# Reshaping a helical minibinder against a DUF503 protein

A proline, flanked by a tyrosine and an arginine, marks a loop on the surface of the target, a DUF503 domain-containing protein. Beside it lie helices bearing alanines and charged side chains.

Target sequence: MTLATLRLELRVGNCESLREKRRRMQAIMSKLRQHFNVSITEDGRIDDPAHALLIVAVVGRTRRDTRETLDRVADAVAAYPRAELLSQVITEV

The starting design was a 92-residue, three-helix minibinder: SEEEEEEEEEEQFPAFIIGLIQEEIEEVEEEEDEMDPEDAIKILEQIKRNLKRLLRRYAGKNPEFKRTMNRMLEHVDRIIERLKKKIEEESQ

Folding the sequences together gives this model.
């Protein structure tokens, strides 16, 4: 059994309001929760309309399984057109 | 046939990601008349960049995926061109 987390830093460019940034973030978080069996939350920069931090956690049988899941989550975020993925860091526990 | 679908989706054709992008295109089209055309173009240009990135990453691995991505690119280009004409007409 392995626990892993993924930290994602995003630029939410061209947002004119914090409300629009929050809408974009809720949209992608909702889609990720629907497709992946993971826990997701925002961590910091809640009041920054230009940036967001996401934390994703997953439990799996092996380090390989957890890493594969988190790599696919990162790919989905990278394909989301309403934000730009700046960095991704996986931490295995 | 379940194994064939899973292999195609897992190895070469990320259907979820394509579905995500298709939803964004449809949202822009549905809200086109209520949205500032310049803002709509910005979103569509980001979609186009993402489609090109996905095409580069997966090019040559799955002909059906390549066809789908190219069709989506052509569709986005048509919407962008229509919006640019709307902006030009509104400025005159």
């Amino acid at each position: 059994m392995t626990l892993a987390t993924l930290r994602l830093e995003l630029r939410v460019g061209n947002c004119e309001s914090l409300r629009e940034k929050r809408r974009r973030m809720q949209a992608i978080m909702s889609k990720l929760r629907q497709h992946f069996n993971v826990s997701i939350t925002e961590d910091g920069r809640i009041d920054d309309p230009a940036h967001a931090l996401l934390i994703v956690a997953v439990v799996g049988r092996t380090r390989r399984d957890t890493r594969e899941t988190l790599d696919r989550v990162a790919d989905a975020v990278a394909a989301y057109p309403r934000a730009e993925l700046l960095s991704q860091v996986i931490t295995e526990v | 046939s379940e194994e064939e679908e899973e292999e195609e989706e897992e190895e070469q054709f990320p259907a979820f990601i394509i579905g995500l992008i298709q939803e964004e295109i449809e949202e822009v089209e549905e809200e086109e008349d209520e949205m500032d055309p310049e803002d709509a173009i910005k979103i569509l240009e980001q979609i186009k960049r993402n489609l090109k990135r996905l095409l580069r990453r997966y090019a040559g691995k799955n002909p059906e995926f390549k066809r789908t991505m190219n069709r989506m690119l052509e569709h986005v280009d048509r919407i962008i061109e229509r919006l640019k004409k709307k902006i030009e007409e509104e400025s005159q």

All structures and outcomes here came from computation, not experiment.

Initially, the binder's first helix laid Phe16, Ile17 and Leu20 across the target between Lys31 and Tyr80. Its second helix ran past the target's Pro81 loop toward Asp75. Each variant was built on the running best and compared with it.

## I47K

The model's verdict on I47K was impaired binding. The binder's Ile47, in helix 2, had rested against the target's Pro81, and with lysine there no reliable complex emerged. A proline ring probably makes a poor partner for a charged side chain.

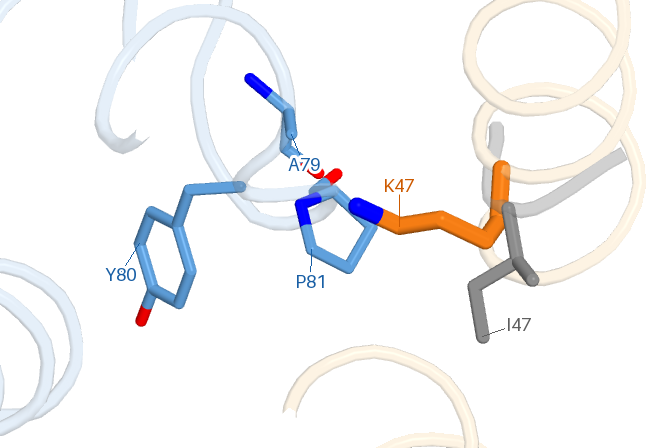
I47K, overlaid on the earlier pose, near the target's Ala79, Tyr80 and Pro81, with the old side chain gray, the new one orange and target residues blue. The close-ups each come from a single predicted structure, whose polar contacts are dashed; the discussion ignores those that don't recur across predictions.

## I21F

I21F was predicted to bind much more tightly and became the running best. In helix 1, Ile21 had only grazed the target's Ala79, whereas phenylalanine lay against it. Alanine's small side chain plausibly left room for a broad ring. The binder's Phe16 also gained the target's Phe36, and Leu20 gained Ala76 and Ala79 while leaving Ile28. The binder's Glu24 lost its salt bridge to Arg82.

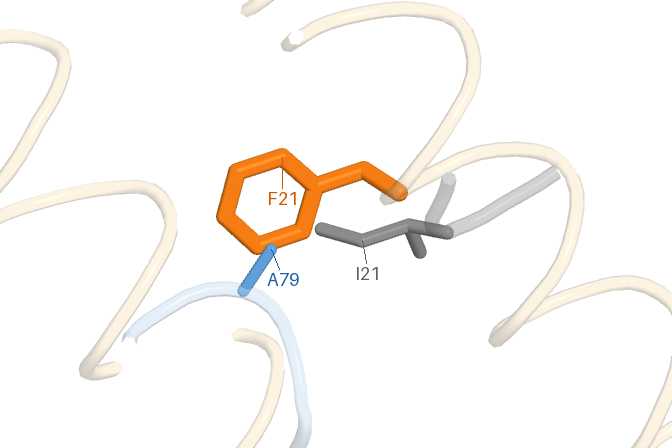
I21F beside the target's Ala79.

## F13M/F16Q

Against the running best, F13M/F16Q was predicted to be a far poorer binder. In helix 1, Phe13 had met the target's Phe36 and Arg72, and Phe16 its Lys31, His35 and Phe36. Aromatic faces suit both other rings and the long stems of basic residues. With both rings replaced, the binder could not be placed with confidence, though neither mutation could be blamed individually.

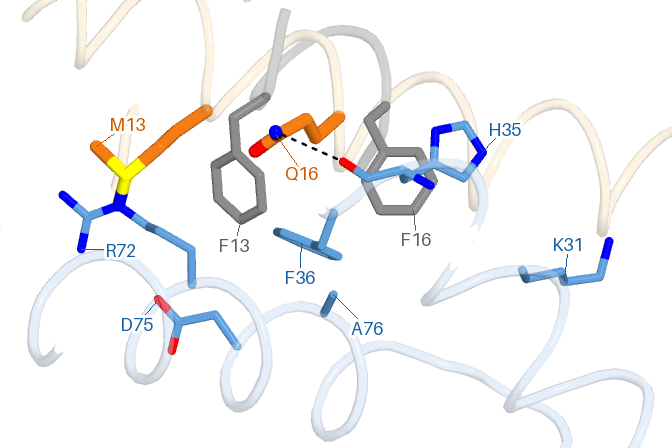
F13M and F16Q with the target's Lys31, His35, Phe36, Arg72, Asp75 and Ala76.

## L20I/F21R/I43H

L20I/F21R/I43H greatly impaired predicted binding and gave no dependable pose. The binder's Leu20 had sat among the target's Lys31, Ala76, Ala79 and Tyr80, with Phe21 on Ala79 and helix 2's Ile43 on Pro81. Altered branching, a new charge and a polar ring could each have disturbed this largely nonpolar surface.

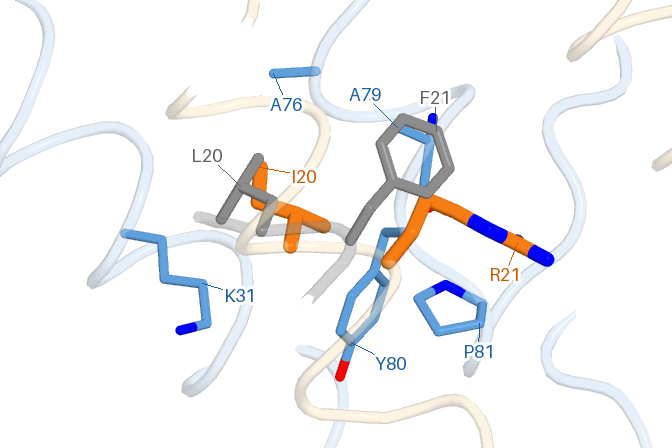
L20I and F21R with the target's Lys31, Ala76, Ala79, Tyr80 and Pro81.

## F13H

For F13H, the model returned severely impaired binding. Histidine gave up the target's Phe36 and Arg72 for Asp75 and Ala76, and the pose shifted, pulling the binder's Leu20 off Ala76 and Ala79. The smaller, more polar ring apparently could not replace phenylalanine beside Phe36.

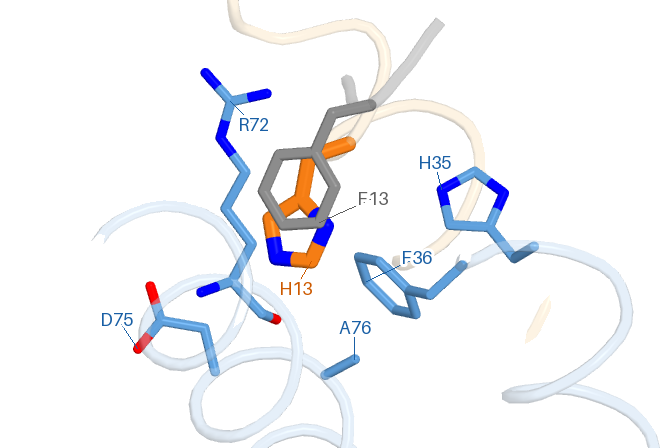
F13H with the target's His35, Phe36, Arg72, Asp75 and Ala76.

## E5D

E5D left the binder holding the target about as tightly in the model, and was not kept. Glu5, early in helix 1, had no lasting target contact, and aspartate merely brushed the target's Arg61. A salt bridge appeared between the binder's Glu27 and the target's Arg82 without evident benefit.

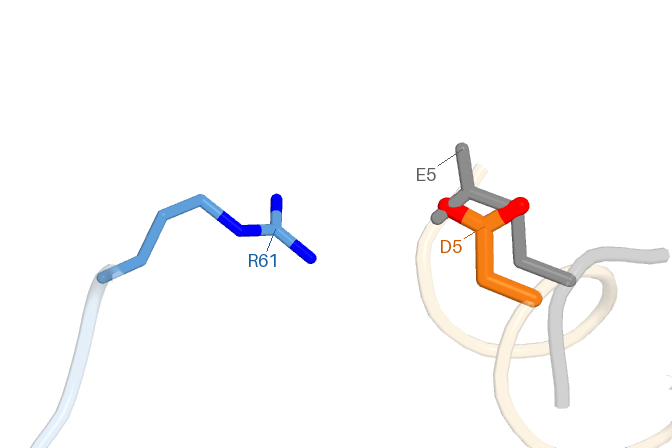
E5D near the target's Arg61.

## F21Y

Compared with the running best, F21Y was predicted to make a much poorer binder. Phe21 had covered the target's Ala79, but tyrosine yielded no trustworthy complex. The only addition was a hydroxyl, which may have lacked space or a hydrogen-bond partner against this nonpolar patch.

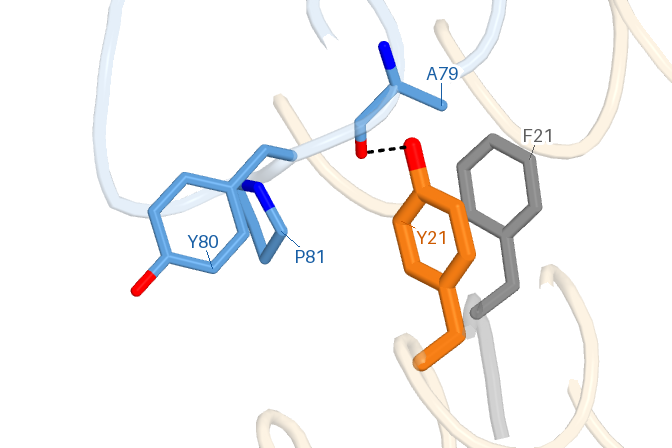
F21Y with the target's Ala79, Tyr80 and Pro81.

## F13I/F16R/F21Y

F13I/F16R/F21Y was expected to impair binding severely, and its placement was unresolved. It replaced the rings facing the target's Phe36, His35 and Ala79, and put a positive charge where Phe16 had touched the target's Lys31. Because F21Y alone had been so damaging, this said little about the other mutations.

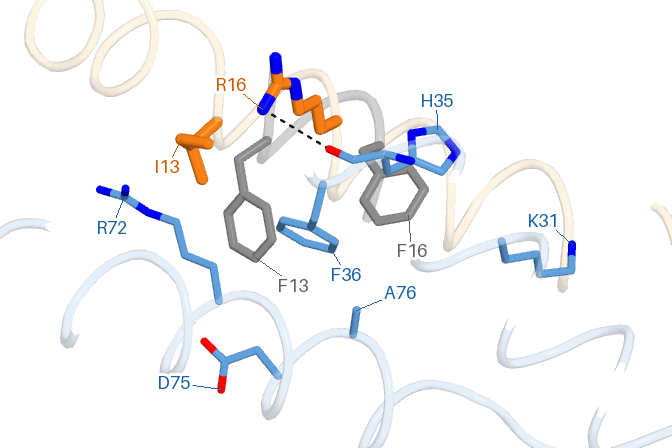
F13I and F16R with the target's Lys31, His35, Phe36, Arg72, Asp75 and Ala76.

## E24P/R53E

The prediction for E24P/R53E was greatly weakened binding, with no convincing complex. The binder's Glu24 had leaned on the target's Tyr80 and Pro81, while Arg53 only skimmed Ala78. Proline could have distorted helix 1, and the new glutamate in helix 2 might have repelled the target's Asp75. These effects could not be separated.

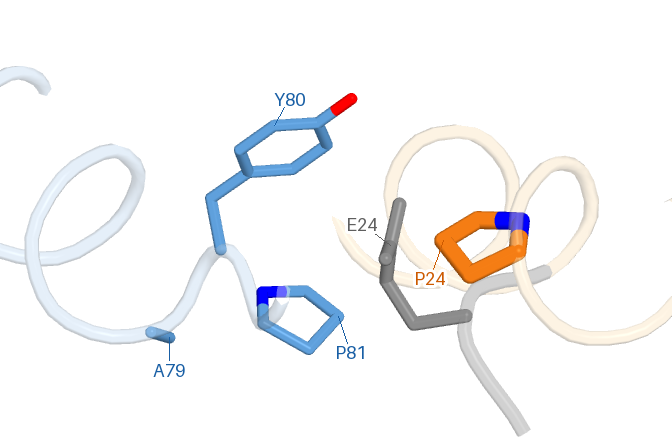
E24P with the target's Ala79, Tyr80 and Pro81.

## E7Q/R57K

E7Q/R57K probably bound more tightly, according to the model, and became the running best. Position 7 stayed clear of the target. In helix 2, Arg57 had paired with the target's Asp75; lysine kept that salt bridge and also reached Asp71, while the binder's Arg53 now joined Asp75. Better charge pairing was a plausible explanation, although R57K was never tried alone.

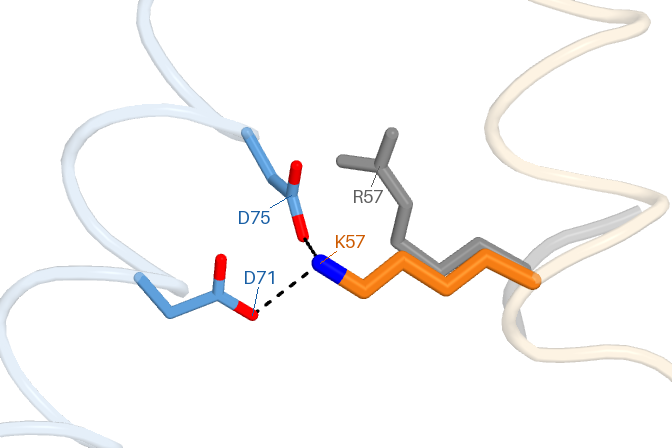
R57K with the target's Asp71 and Asp75.

## I47K

Against the new running best, I47K was again predicted to give a poorer binder. This time lysine hydrogen-bonded to the target backbone at Ala78, Tyr80 and Ala83, replacing isoleucine's contact with Pro81. The binder's Ile43 also left Pro81, and Glu24 left Tyr80. The hydrogen bonds seemingly did not repay the lost packing and the cost of taking a charge out of water.

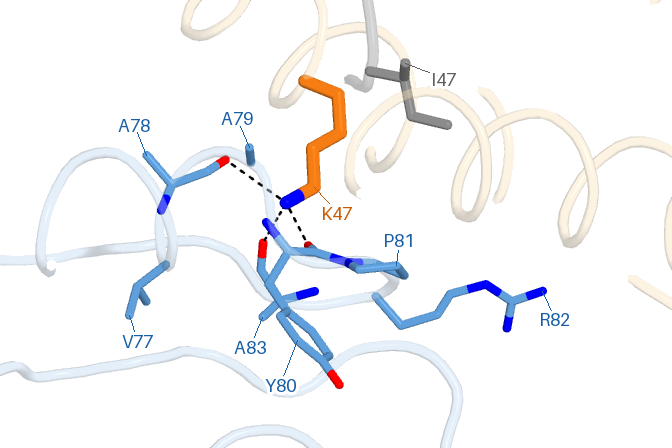
I47K alongside the target's Val77 through Ala83.

## E9K/F13H

E9K/F13H sharply impaired computed binding. The binder's Glu9 had just reached the target's Arg72, and lysine made no persistent contact. His13 retained Arg72 but lost Phe36, while the binder's Leu20 slipped from Ala79 and Tyr80. F13H had produced a similar loss alone, so E9K needed no share of the blame.

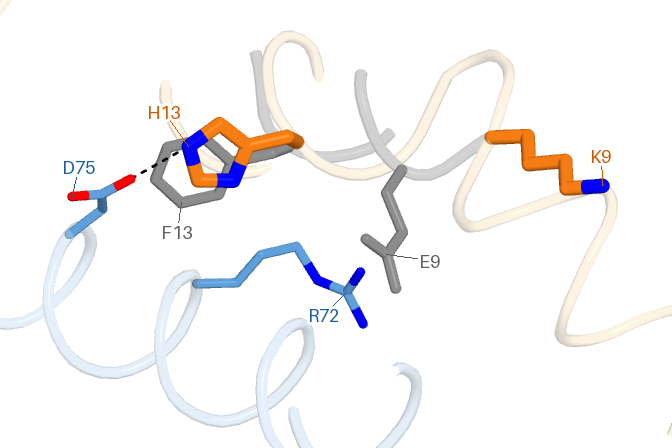
E9K and F13H near the target's Arg72 and Asp75, with the old binder overlaid on the new pose.

## F13H/I17L

The model reported impaired binding for F13H/I17L. His13 touched the target's Arg72 and hydrogen-bonded to Asp75, but again missed Phe36. Leu17 kept isoleucine's contact with Ala76 and added Asp75, whose salt bridge to the binder's Arg53 disappeared. The penalty was milder than for F13H alone, but the background had changed, so a rescue by leucine remained uncertain.

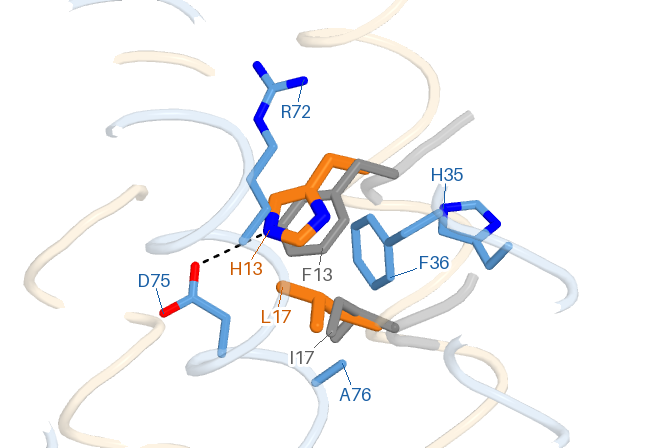
F13H and I17L with the target's His35, Phe36, Arg72, Asp75 and Ala76.

## Q46S/N50V/K84E

Q46S/N50V/K84E left the binder holding less tightly in the prediction. In helix 2, serine lost the contact Gln46 had made with the target's Pro81, and the binder's Ile43 also withdrew from that ring. Val50 still touched the target's Ala78 but could not reproduce asparagine's hydrogen bond to its backbone. Position 84, in helix 3, stayed off the target, so the helix 2 mutations seemed the likelier causes.

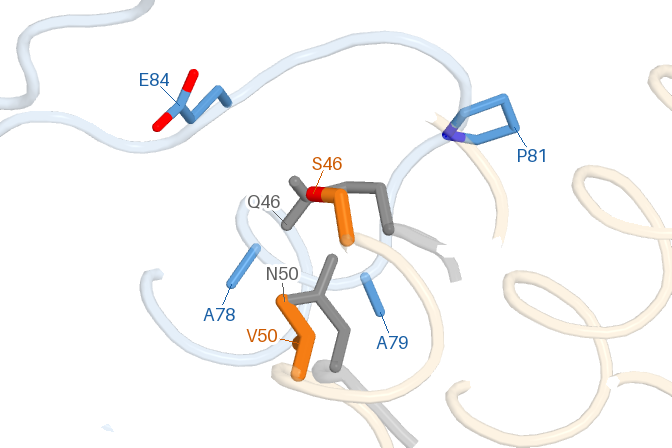
Q46S and N50V with the target's Ala78, Ala79, Pro81 and Glu84.

## E24I/I47A

Relative to the running best, E24I/I47A was predicted to be a better binder, and replaced it. Ile24 kept glutamate's contacts with the target's Tyr80 and Pro81 and added Ala79, while Ala47 still touched Pro81. The binder's Asn50 gained a hydrogen bond to the Ala79 backbone, although Ile17 left Ala76 and Leu20 left Ala79. A nonpolar residue on one side of the loop and a smaller one on the other may have improved the fit, but neither was tested separately.

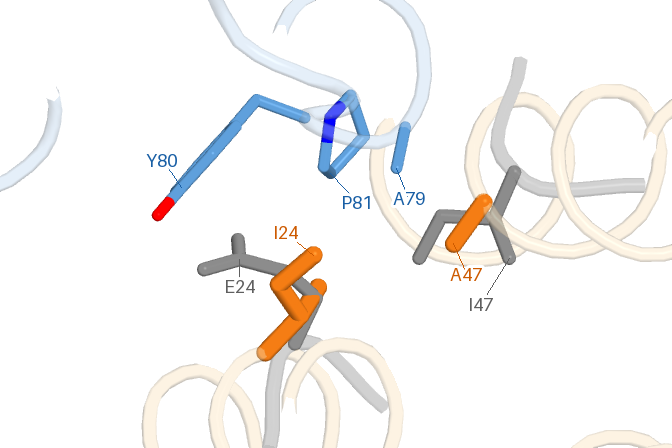
E24I and I47A around the target's Ala79, Tyr80 and Pro81.

## L20F

L20F was calculated to impair binding greatly. Leucine had touched the target's Lys31, Ala76 and Tyr80; phenylalanine lost Ala76. The binder's Ile43 also came away from Pro81 and Arg82, and its Glu31 lost a salt bridge to Arg82. The ring was probably too bulky for this central position and disturbed the seating farther along.

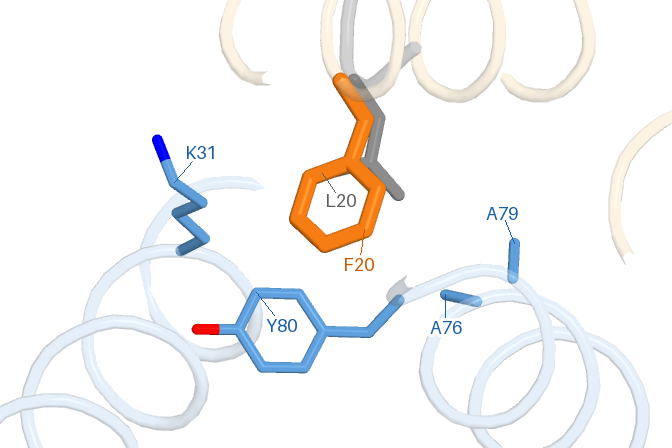
L20F with the target's Lys31, Ala76, Ala79 and Tyr80.

## E9K/I17L/K86L

For E9K/I17L/K86L, the model indicated improved binding, making it the running best. Position 9 kept a backbone hydrogen bond with the target's Arg72, and neither position 17 nor helix 3's position 86 held a lasting target contact before or after. The binder's Leu54 gained Ala79, while Phe16 lost Phe36. These contacts did not explain the improvement.

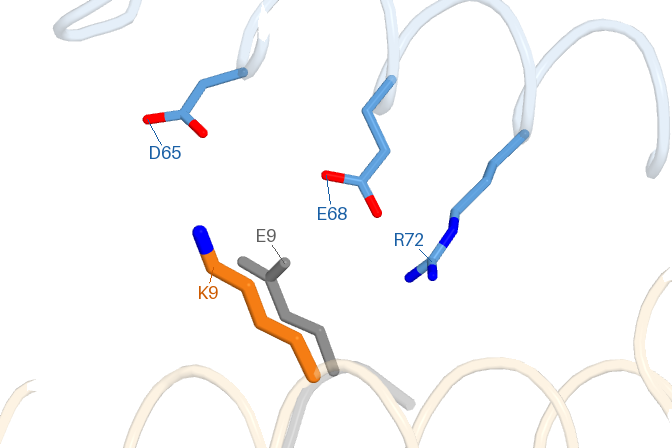
E9K with the target's Asp65, Glu68 and Arg72.

## E27M/E38S

E27M/E38S probably bound less tightly, going by the model. The binder's Glu27, in helix 1, had formed a salt bridge with the target's Arg23, whereas methionine only grazed Arg82. Position 38, in helix 2, remained away from the target, so the lost charge pair was the simplest explanation.

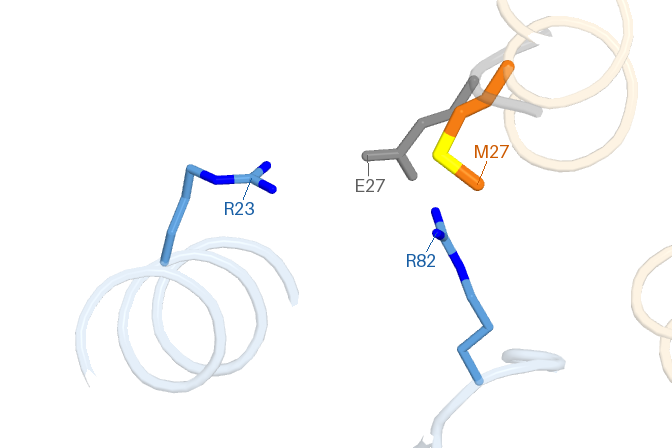
E27M with the target's Arg23 and Arg82.

## F13H/E90Q

Against the running best, F13H/E90Q was predicted to be a far poorer binder. Position 90, in helix 3, stayed clear of the target. His13 kept the target's Arg72 and hydrogen-bonded to Asp75, but once more surrendered Phe36. The binder's Glu10 lost its salt bridge to Arg72, and Phe16 left Lys31. As before, a polar contact appeared to be no substitute for the phenyl ring.

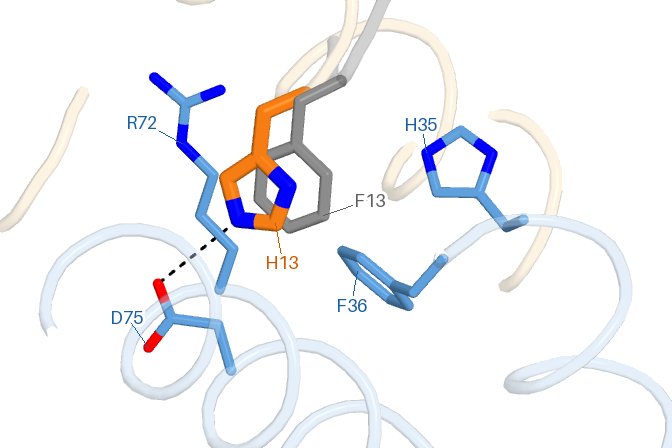
F13H with the target's His35, Phe36, Arg72 and Asp75.

## The resulting design and its target

The best design overall carried I21F, E7Q/R57K, E24I/I47A and E9K/I17L/K86L. It was predicted to bind far better than the start, with a confidently modelled interface.

Final sequence: SEEEEEQEKEEQFPAFLIGLFQEIIEEVEEEEDEMDPEDAIKILEQAKRNLKRLLRKYAGKNPEFKRTMNRMLEHVDRIIERLKKLIEEESQ

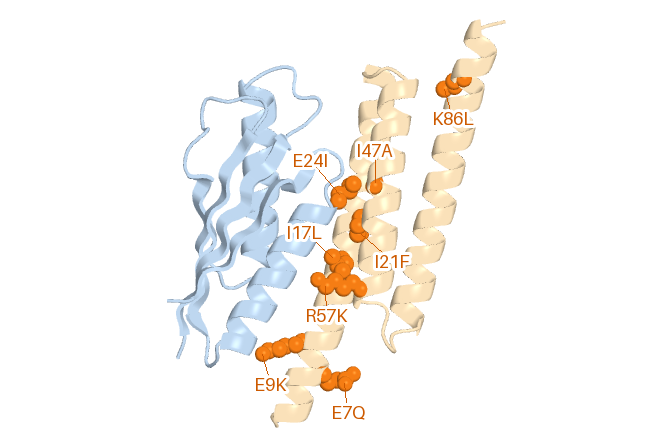
The final complex, with the target pale blue, the binder pale orange and side chains that differ from the start shown as orange spheres.

The predictions favored a nonpolar stripe along the binder's first helix: Phe13 against the target's Phe36 and Arg72, Leu20 among Lys31, Ala76 and Tyr80, and Phe21 over Ala79. These preferences had the clearest support, since histidine at 13, phenylalanine at 20 and tyrosine at 21 each caused a large predicted loss alone. The binder's Phe16, beside the target's Lys31 and His35, belonged to the same stripe but was only replaced in combinations.

Around the target's Pro81, the predictions favored the binder's Ile24 and Ala47 together, supported by Ile43 and Gln46, with Asn50 hydrogen-bonding to the backbone of Ala78 and Ala79. At the edges they favored complementary charges, notably the binder's Glu27 against the target's Arg23 and its Lys57 against Asp75, though both were inferred from paired mutations. They argued against lysine at 47, extra bulk at 20, and trading nonpolar contacts for polar ones, even when new hydrogen bonds formed.